# Fitting a minibinder to a thioredoxin-like fold

The target, a thioredoxin-like fold domain-containing protein from the PVC group: MLVWSVLAQGKSPDWSSKSNVVTTVATDKIPSSWFYKAKGYEKALELQKETGADIFIVFTRDVPTDQKGLCEWFQQKSLENNKVKKYLKNYLRVEIPLPANPDCQKLAEQFQVGKCPAVFIVQPKGWKQYCKVFSWDNKKPELIEPEALIDSFRTRSSSWYSMQDSESKQ

The starting design, an 84-residue minibinder: MNPKQKVAARIVELAAKGLSDDEIDKEILAFIEREGVPPAFASKPGLHEQFIDEVFWQFFEGKSEEEVLEYMLKHAEEAYKASQ

Predicted complex (target, then binder):
Amino acid sequence: MLVWSVLAQGKSPDWSSKSNVVTTVATDKIPSSWFYKAKGYEKALELQKETGADIFIVFTRDVPTDQKGLCEWFQQKSLENNKVKKYLKNYLRVEIPLPANPDCQKLAEQFQVGKCPAVFIVQPKGWKQYCKVFSWDNKKPELIEPEALIDSFRTRSSSWYSMQDSESKQ
Amino acid sequence: MNPKQKVAARIVELAAKGLSDDEIDKEILAFIEREGVPPAFASKPGLHEQFIDEVFWQFFEGKSEEEVLEYMLKHAEEAYKASQ
């Protein structure tokens, strides 16, 4: 008696041919500010049920290490970029500072976080999609350009995010 | 070794040989397919990318190949247990 019973009807998700398969996201109910820590993530999960929005979650580390510097670099150069910031407004945005408290550490374990910054998109079914935010092609971390970063987020997000002309400006 | 440890170990080997991030990504996707890694390892795009980034981080911190492998086998074991 398992989870497959309703999915066994062969309605695989390929209504992607654009009839009426677009999942609706209630963008007017997405907060303008970030949720913080594990309790903030729980609130984002509750609001995800209401809005249909994906969650954009960033694990950061606030200890004096190279990780702290790279977290600040990513935040200041990538997340504060105007195009990226505008694109992310349609996500439930969460920051998990580490180590912070036991609940945040437990959440990092659930996401299998090693080094920070670590970024994931969580779709409504609880699927966690890892997002690269650095390129290591030169054996050192390099920030990914804003448009490529947005494309990468879009690929890891619910279909609604691919259906938007995200930079239409209207 | 569990399937996640096999993937992690292959990544460490390729990185130690000097392959780039993109080259490793292509090789690991082929490795997963060739080795018949179970479909339940079917985290969509990004799962193996998390391991690749972690390996590059460990080398960037100056760890030897042996130290990186030891770390990654432990990390992958924990990831496998969490997925059961």

The site spanned a strand carrying the target's Y130, a loop from Q112 to K115, and a patch around L70 and W136, with lysines and R156 supplying positive charge. The binder laid its fourth helix across this surface, while the start of its second helix met the target's W136 and D137.

All structures and binding outcomes here were computed, not measured. Each variant was built on the best design so far, the working design, and compared with it.

## The main binding helix

The first mutation was E49I. The binder's E49 lay against the target's Y130 and K132 and formed a salt bridge with R156. The change was predicted to impair binding severely, and the starting design stayed. Isoleucine still touched Y130 and K132, but the salt bridge was gone, as were some contacts near the binder's second helix. This basic corner probably needed a negative charge.

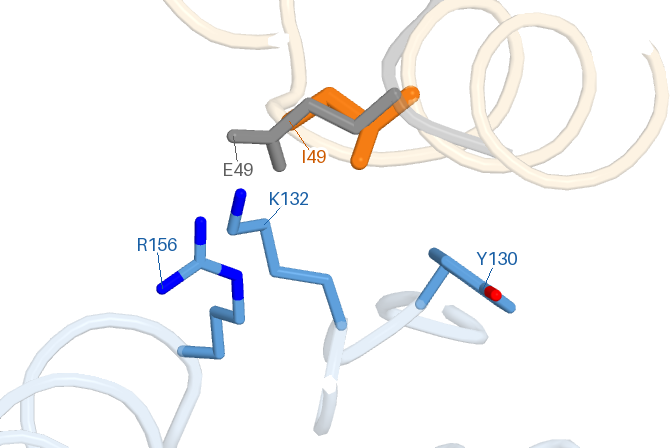
E49I near the target's Y130, K132 and R156, with the old side chain gray, the new one orange and target residues blue. Each close-up shows one of several predicted models, with close polar atoms joined by dashes; the text follows the consensus of the predictions, so the two can differ.

W57I replaced a binder tryptophan that rested on the target's Q67, L70, K115 and W136. Predicted binding was stronger, and this became the working design. Isoleucine touched the same residues, so its own contacts did not explain the gain. A smaller side chain may have let the binder settle better: its D53 and D21 both gained hydrogen bonds to the target's W136.

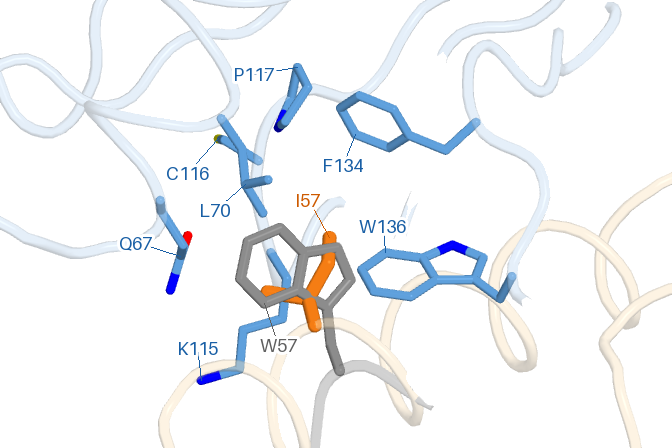
W57I among the target's Q67, L70, K115 and W136.

E54D shortened a binder side chain that hydrogen-bonded to the backbone of the target's G114 and K115. Predicted binding was about the same, and the mutation was set aside. Aspartate touched both residues and kept the bond to K115, which apparently sufficed.

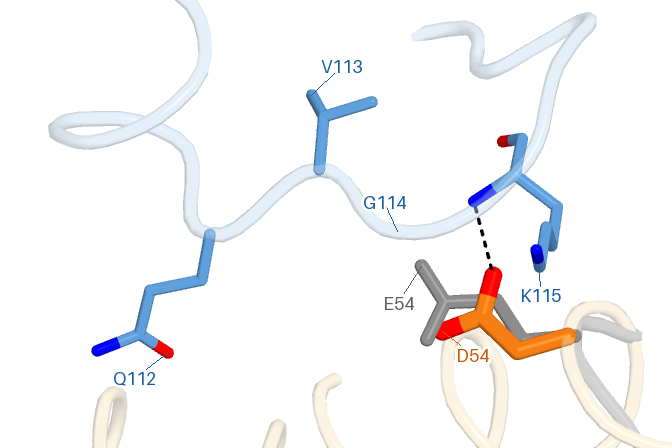
E54D beside the target's G114 and K115.

## The helix end and the preceding loop

In P45E+F60W, the binder's P45 had no lasting target contact, while F60 sat against the target's D66, L70, W136 and P141. The pair was predicted to bind about as well and was not kept. E45 formed a salt bridge with the target's K128 and a backbone hydrogen bond with Y130, and W60 traded D66 for K140. Added contacts did not guarantee a predicted gain.

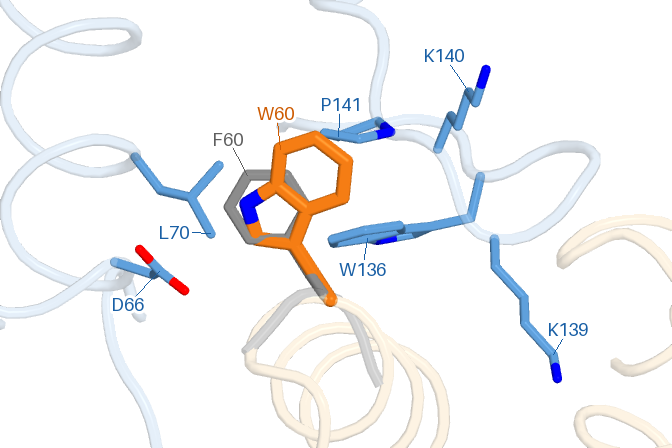
F60W near the target's D66, L70, W136, K140 and P141.

P38A+K44L changed two binder residues, neither in steady contact with the target. This variant was predicted to bind better and became the working design. A38 stayed clear of the target, but L44 settled against its Q112, F120 and K128. The binder's P45 gained a backbone hydrogen bond to Y130, and its K4 and A79 reached Q112. Removing a positive charge near the target's K128 may have helped the loop approach, though neither mutation was tested alone.

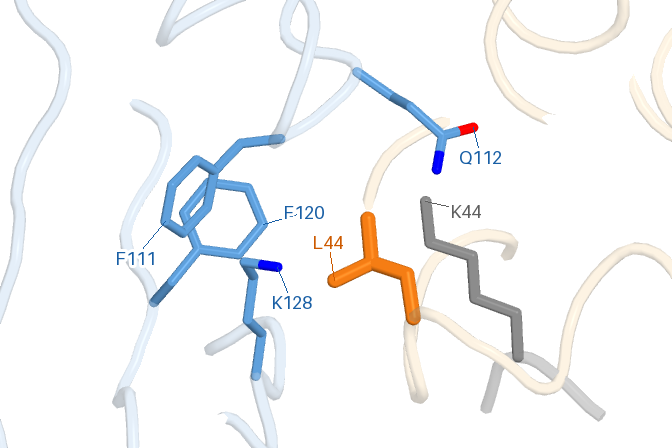
K44L beside the target's Q112, F120 and K128.

## Around the target's Q112 and Y130

Next came Q50M+F59Y. The binder's Q50 hydrogen-bonded to the backbone of the target's F111 and Q112 and lay against F120 and Y130, while F59 touched K139. Predicted binding barely moved, so the working design stood. Methionine lost the hydrogen bonds but nestled against Q112, V113, F120 and Y130, and tyrosine still met K139.

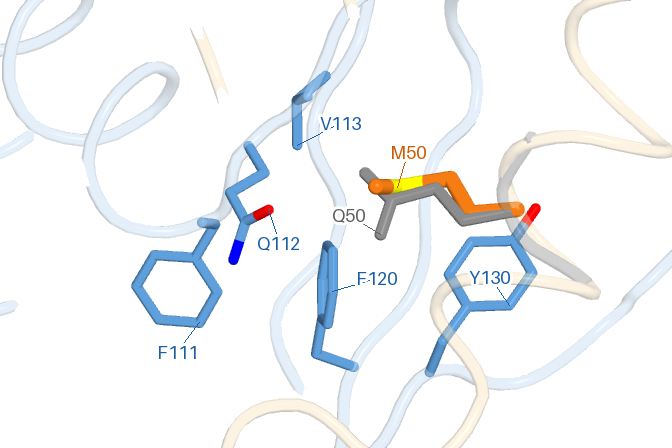
Q50M among the target's F111, Q112, V113, F120 and Y130.

A79I enlarged a residue in the binder's fifth helix that touched the target's Q112. It was predicted to make little difference and was dropped. Isoleucine found no new partner, and the binder's K4 lost its hydrogen bond to Q112.

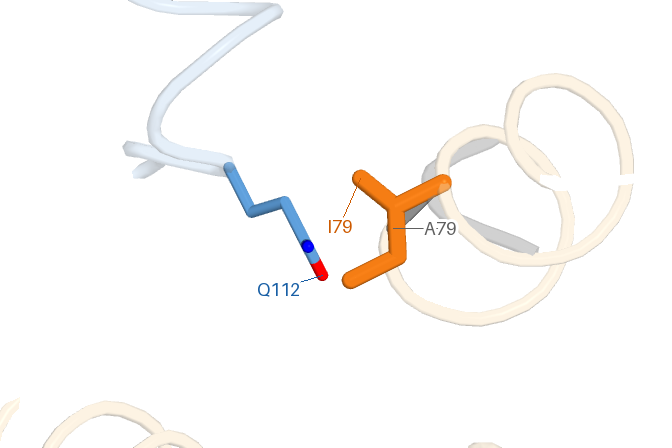
A79I next to the target's Q112.

Q50G removed the binder side chain that reached the target's F111, Q112, F120 and Y130. Again, predicted binding was essentially unchanged, and Q50 stayed. Glycine only grazed Y130, suggesting that the glutamine contributed less than its contacts implied.

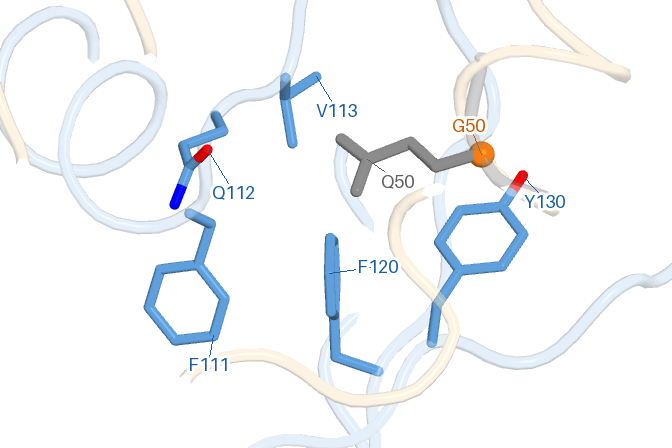
Q50G near the target's F111, Q112, F120 and Y130.

## The middle of the interface

D53E lengthened a binder residue that hydrogen-bonded to the target's Y130 and W136 and formed a salt bridge with K132. The variant was predicted to bind similarly and was not adopted. Glutamate kept those hydrogen bonds and added one to the backbone of F134. It lost the salt bridge, but the binder's D22 paired with K132 instead, perhaps compensating.

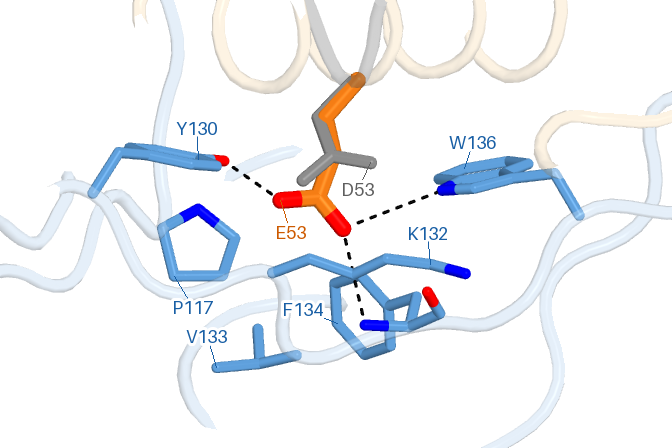
D53E among the target's Y130, K132, F134 and W136.

I57M revisited the binder position facing the target's Q67, L70, K115 and W136. Predicted binding held level, and isoleucine remained. Methionine left Q67 and reached C116 and F134. Either medium-sized hydrophobic side chain seemed to suit this patch better than tryptophan had.

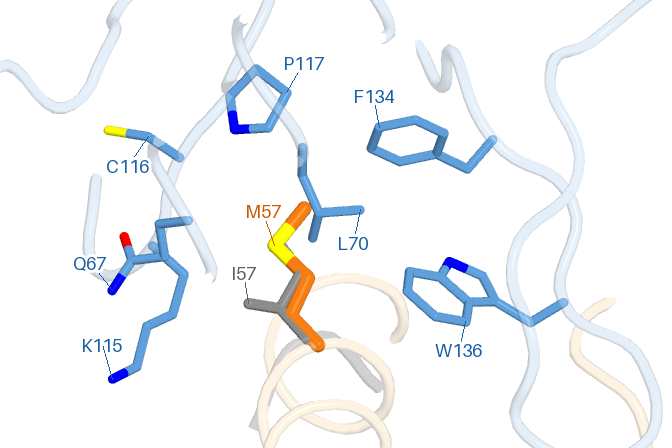
I57M among the target's Q67, L70, K115, C116, F134 and W136.

E54P+A79L altered the binder glutamate bonded to the target's G114 and K115 backbone, along with the alanine touching Q112. Predicted binding was far weaker, and the variant was rejected. It could not be placed on the target with confidence, so its contacts were unknown. Proline was the likelier cause, since it disrupts helical hydrogen bonding and position 79 had tolerated isoleucine, but the pair was never separated.

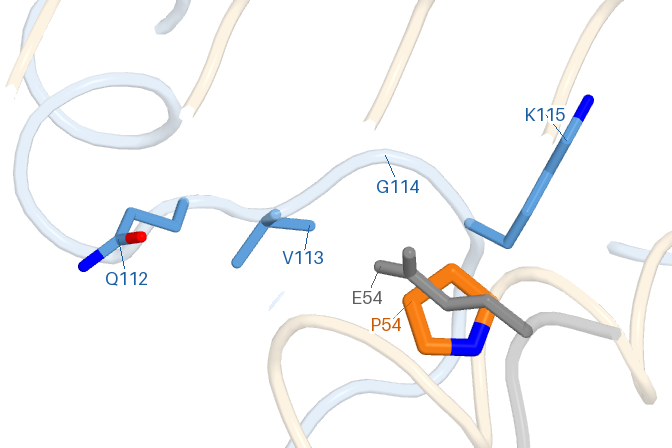
E54P near the target's G114 and K115, with the variant laid onto the working design's pose.

## Along the target's strands

In D21S+E23Q, the binder's D21 had a salt bridge to the target's K132, touched S135 and hydrogen-bonded to the W136 backbone. E23 had no regular partner. No real change in binding was predicted, and the pair was left behind. Serine kept the bonds to W136, and Q23 stayed out of contact. K132 lost its salt bridges to the binder's positions 21 and 53 but paired with D22, again suggesting that nearby acids could stand in for one another.

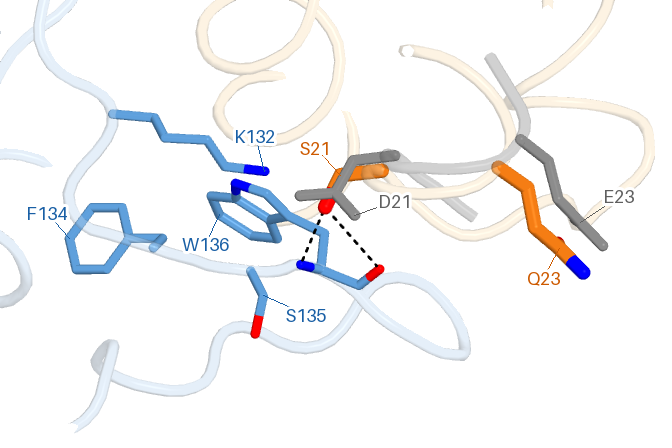
D21S+E23Q, with the target's K132, S135 and W136.

Q50N+F59L shortened the binder glutamine facing the target's F111, Q112, F120 and Y130, and replaced the phenylalanine on K139. Predicted binding was comparable, so neither was kept. Asparagine still bonded to the Q112 backbone and touched Y130, while leucine still met K139. Both positions appeared permissive.

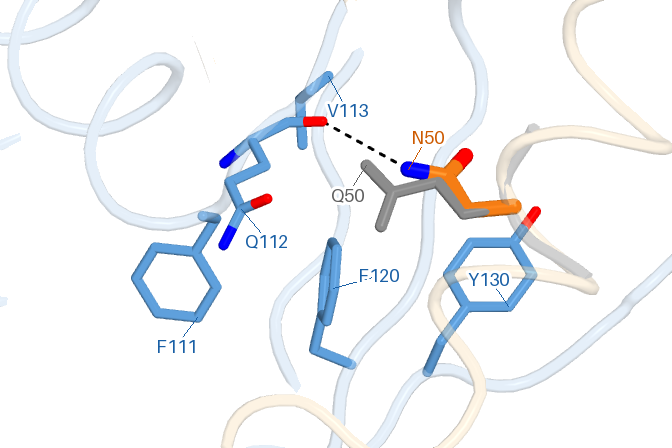
Q50N near the target's F111, Q112, F120 and Y130.

D21N neutralized the binder aspartate that engaged the target's K132, S135 and W136. This too was predicted to leave binding much as it was, and D21 stayed. Asparagine hydrogen-bonded to K132 and touched W136 without bonding to its backbone. As with serine, a charge here seemed dispensable.

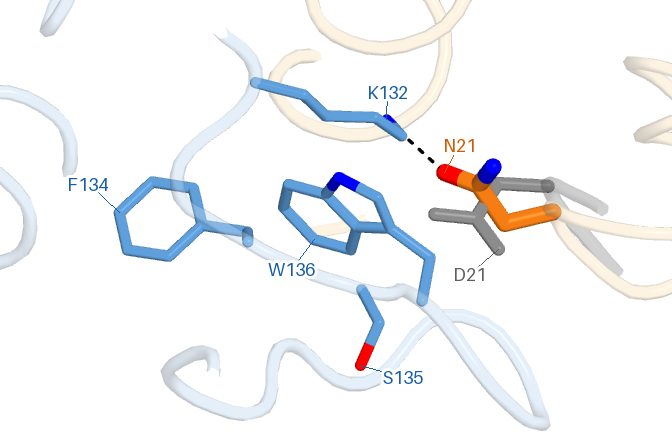
D21N beside the target's K132, S135 and W136.

## The rim of the site

A16N changed a residue in the binder's first helix that only brushed the target's K139. It was predicted to have little effect and was not retained. Asparagine was just as peripheral, probably too far out to matter.

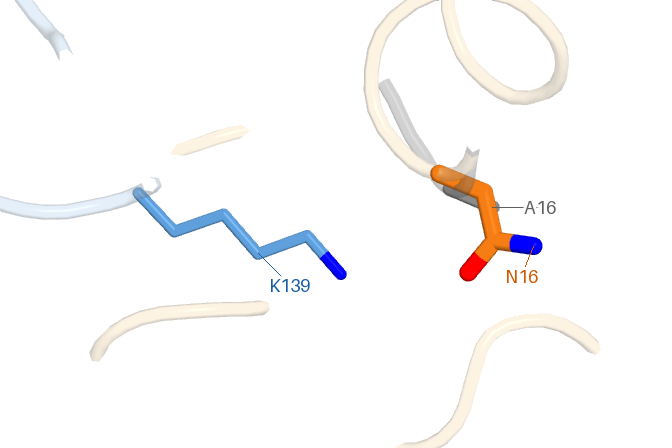
A16N near the target's K139.

A16V+E61Y changed that same alanine near K139, plus a binder glutamate that touched the target's D66 and hydrogen-bonded to Q67. The pair was predicted to bind no better or worse, and was passed over. Valine remained marginal. Tyrosine lay along D66, Q67 and L70, bonding to the backbone of D66 and L70, but the binder's I57 and F60 lost touch with Q67 and D66, respectively, possibly offsetting this.

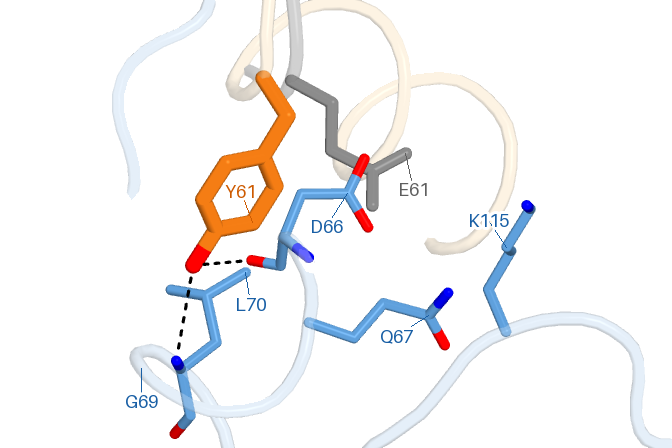
E61Y against the target's D66, Q67 and L70.

L44D put an acid where the binder's leucine rested on the target's Q112, F120 and K128. Predicted binding stayed about the same, and leucine was retained. Aspartate formed a hydrogen bond to Q112 and a salt bridge with K128, while the binder's P45 lost its backbone bond to Y130. Hydrophobic contact was apparently not essential here. Both leucine and aspartate avoided placing a positive charge beside K128, which could explain their similar results.

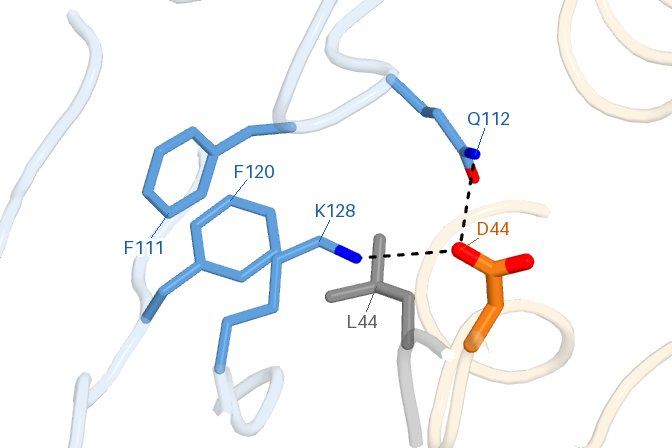
L44D beside the target's Q112, F120 and K128.

Q58W enlarged a binder residue lying against the target's K115. It was predicted to bind about equally well and was not carried forward. Tryptophan also touched only K115. The binder's Y71 lost contact with that lysine as E61 gained a salt bridge to it, seemingly an even exchange.

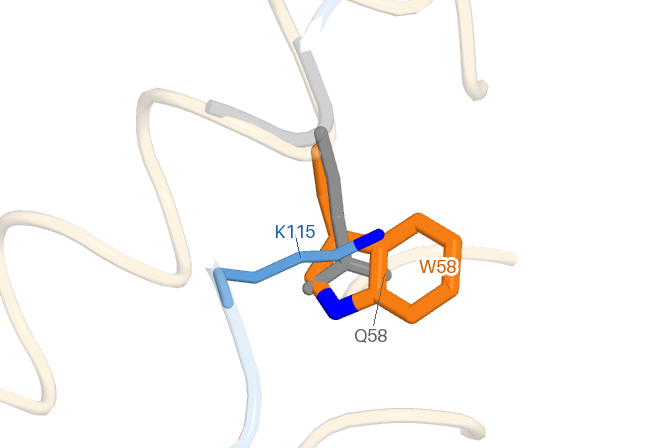
Q58W against the target's K115.

## What the target wants

The best design overall carried P38A+K44L+W57I and was predicted to bind far better than the start, with a confidently modelled interface.

Its sequence: MNPKQKVAARIVELAAKGLSDDEIDKEILAFIEREGVAPAFASLPGLHEQFIDEVFIQFFEGKSEEEVLEYMLKHAEEAYKASQ

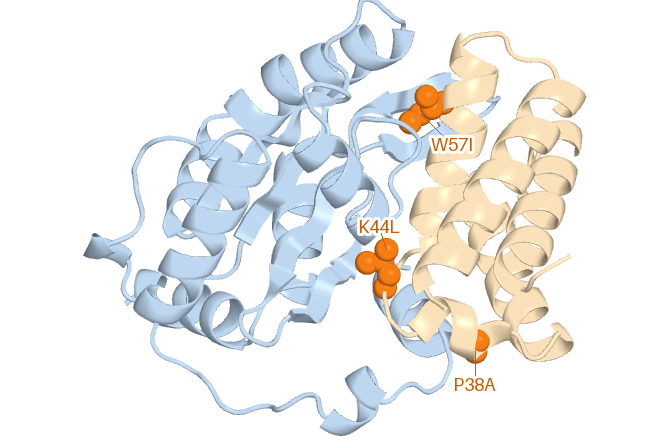
The final complex, with the target pale blue, the binder pale orange and side chains that differ from the start as orange spheres.

The predictions favored an intact fourth helix running across the site. At binder position 49, they favored glutamate facing the target's R156 and K132. At 57, they preferred isoleucine or methionine to tryptophan against the target's L70 and W136. Acids of either length worked at 53, bonding to the target's Y130 and W136, and at 54, bonding to the K115 backbone. The binder's F56 and F60 also covered the target's W136, though a nonaromatic residue was never tried at either.

In the binder's loop, leucine or aspartate suited position 44 beside the target's K128, both in designs that also carried A38. Binder positions 16, 21, 50, 58, 59 and 61 tolerated the replacements tried. The predictions argued against a hydrophobic residue at 49, tryptophan at 57 and, less certainly, lysine at 44 or proline within the main binding helix.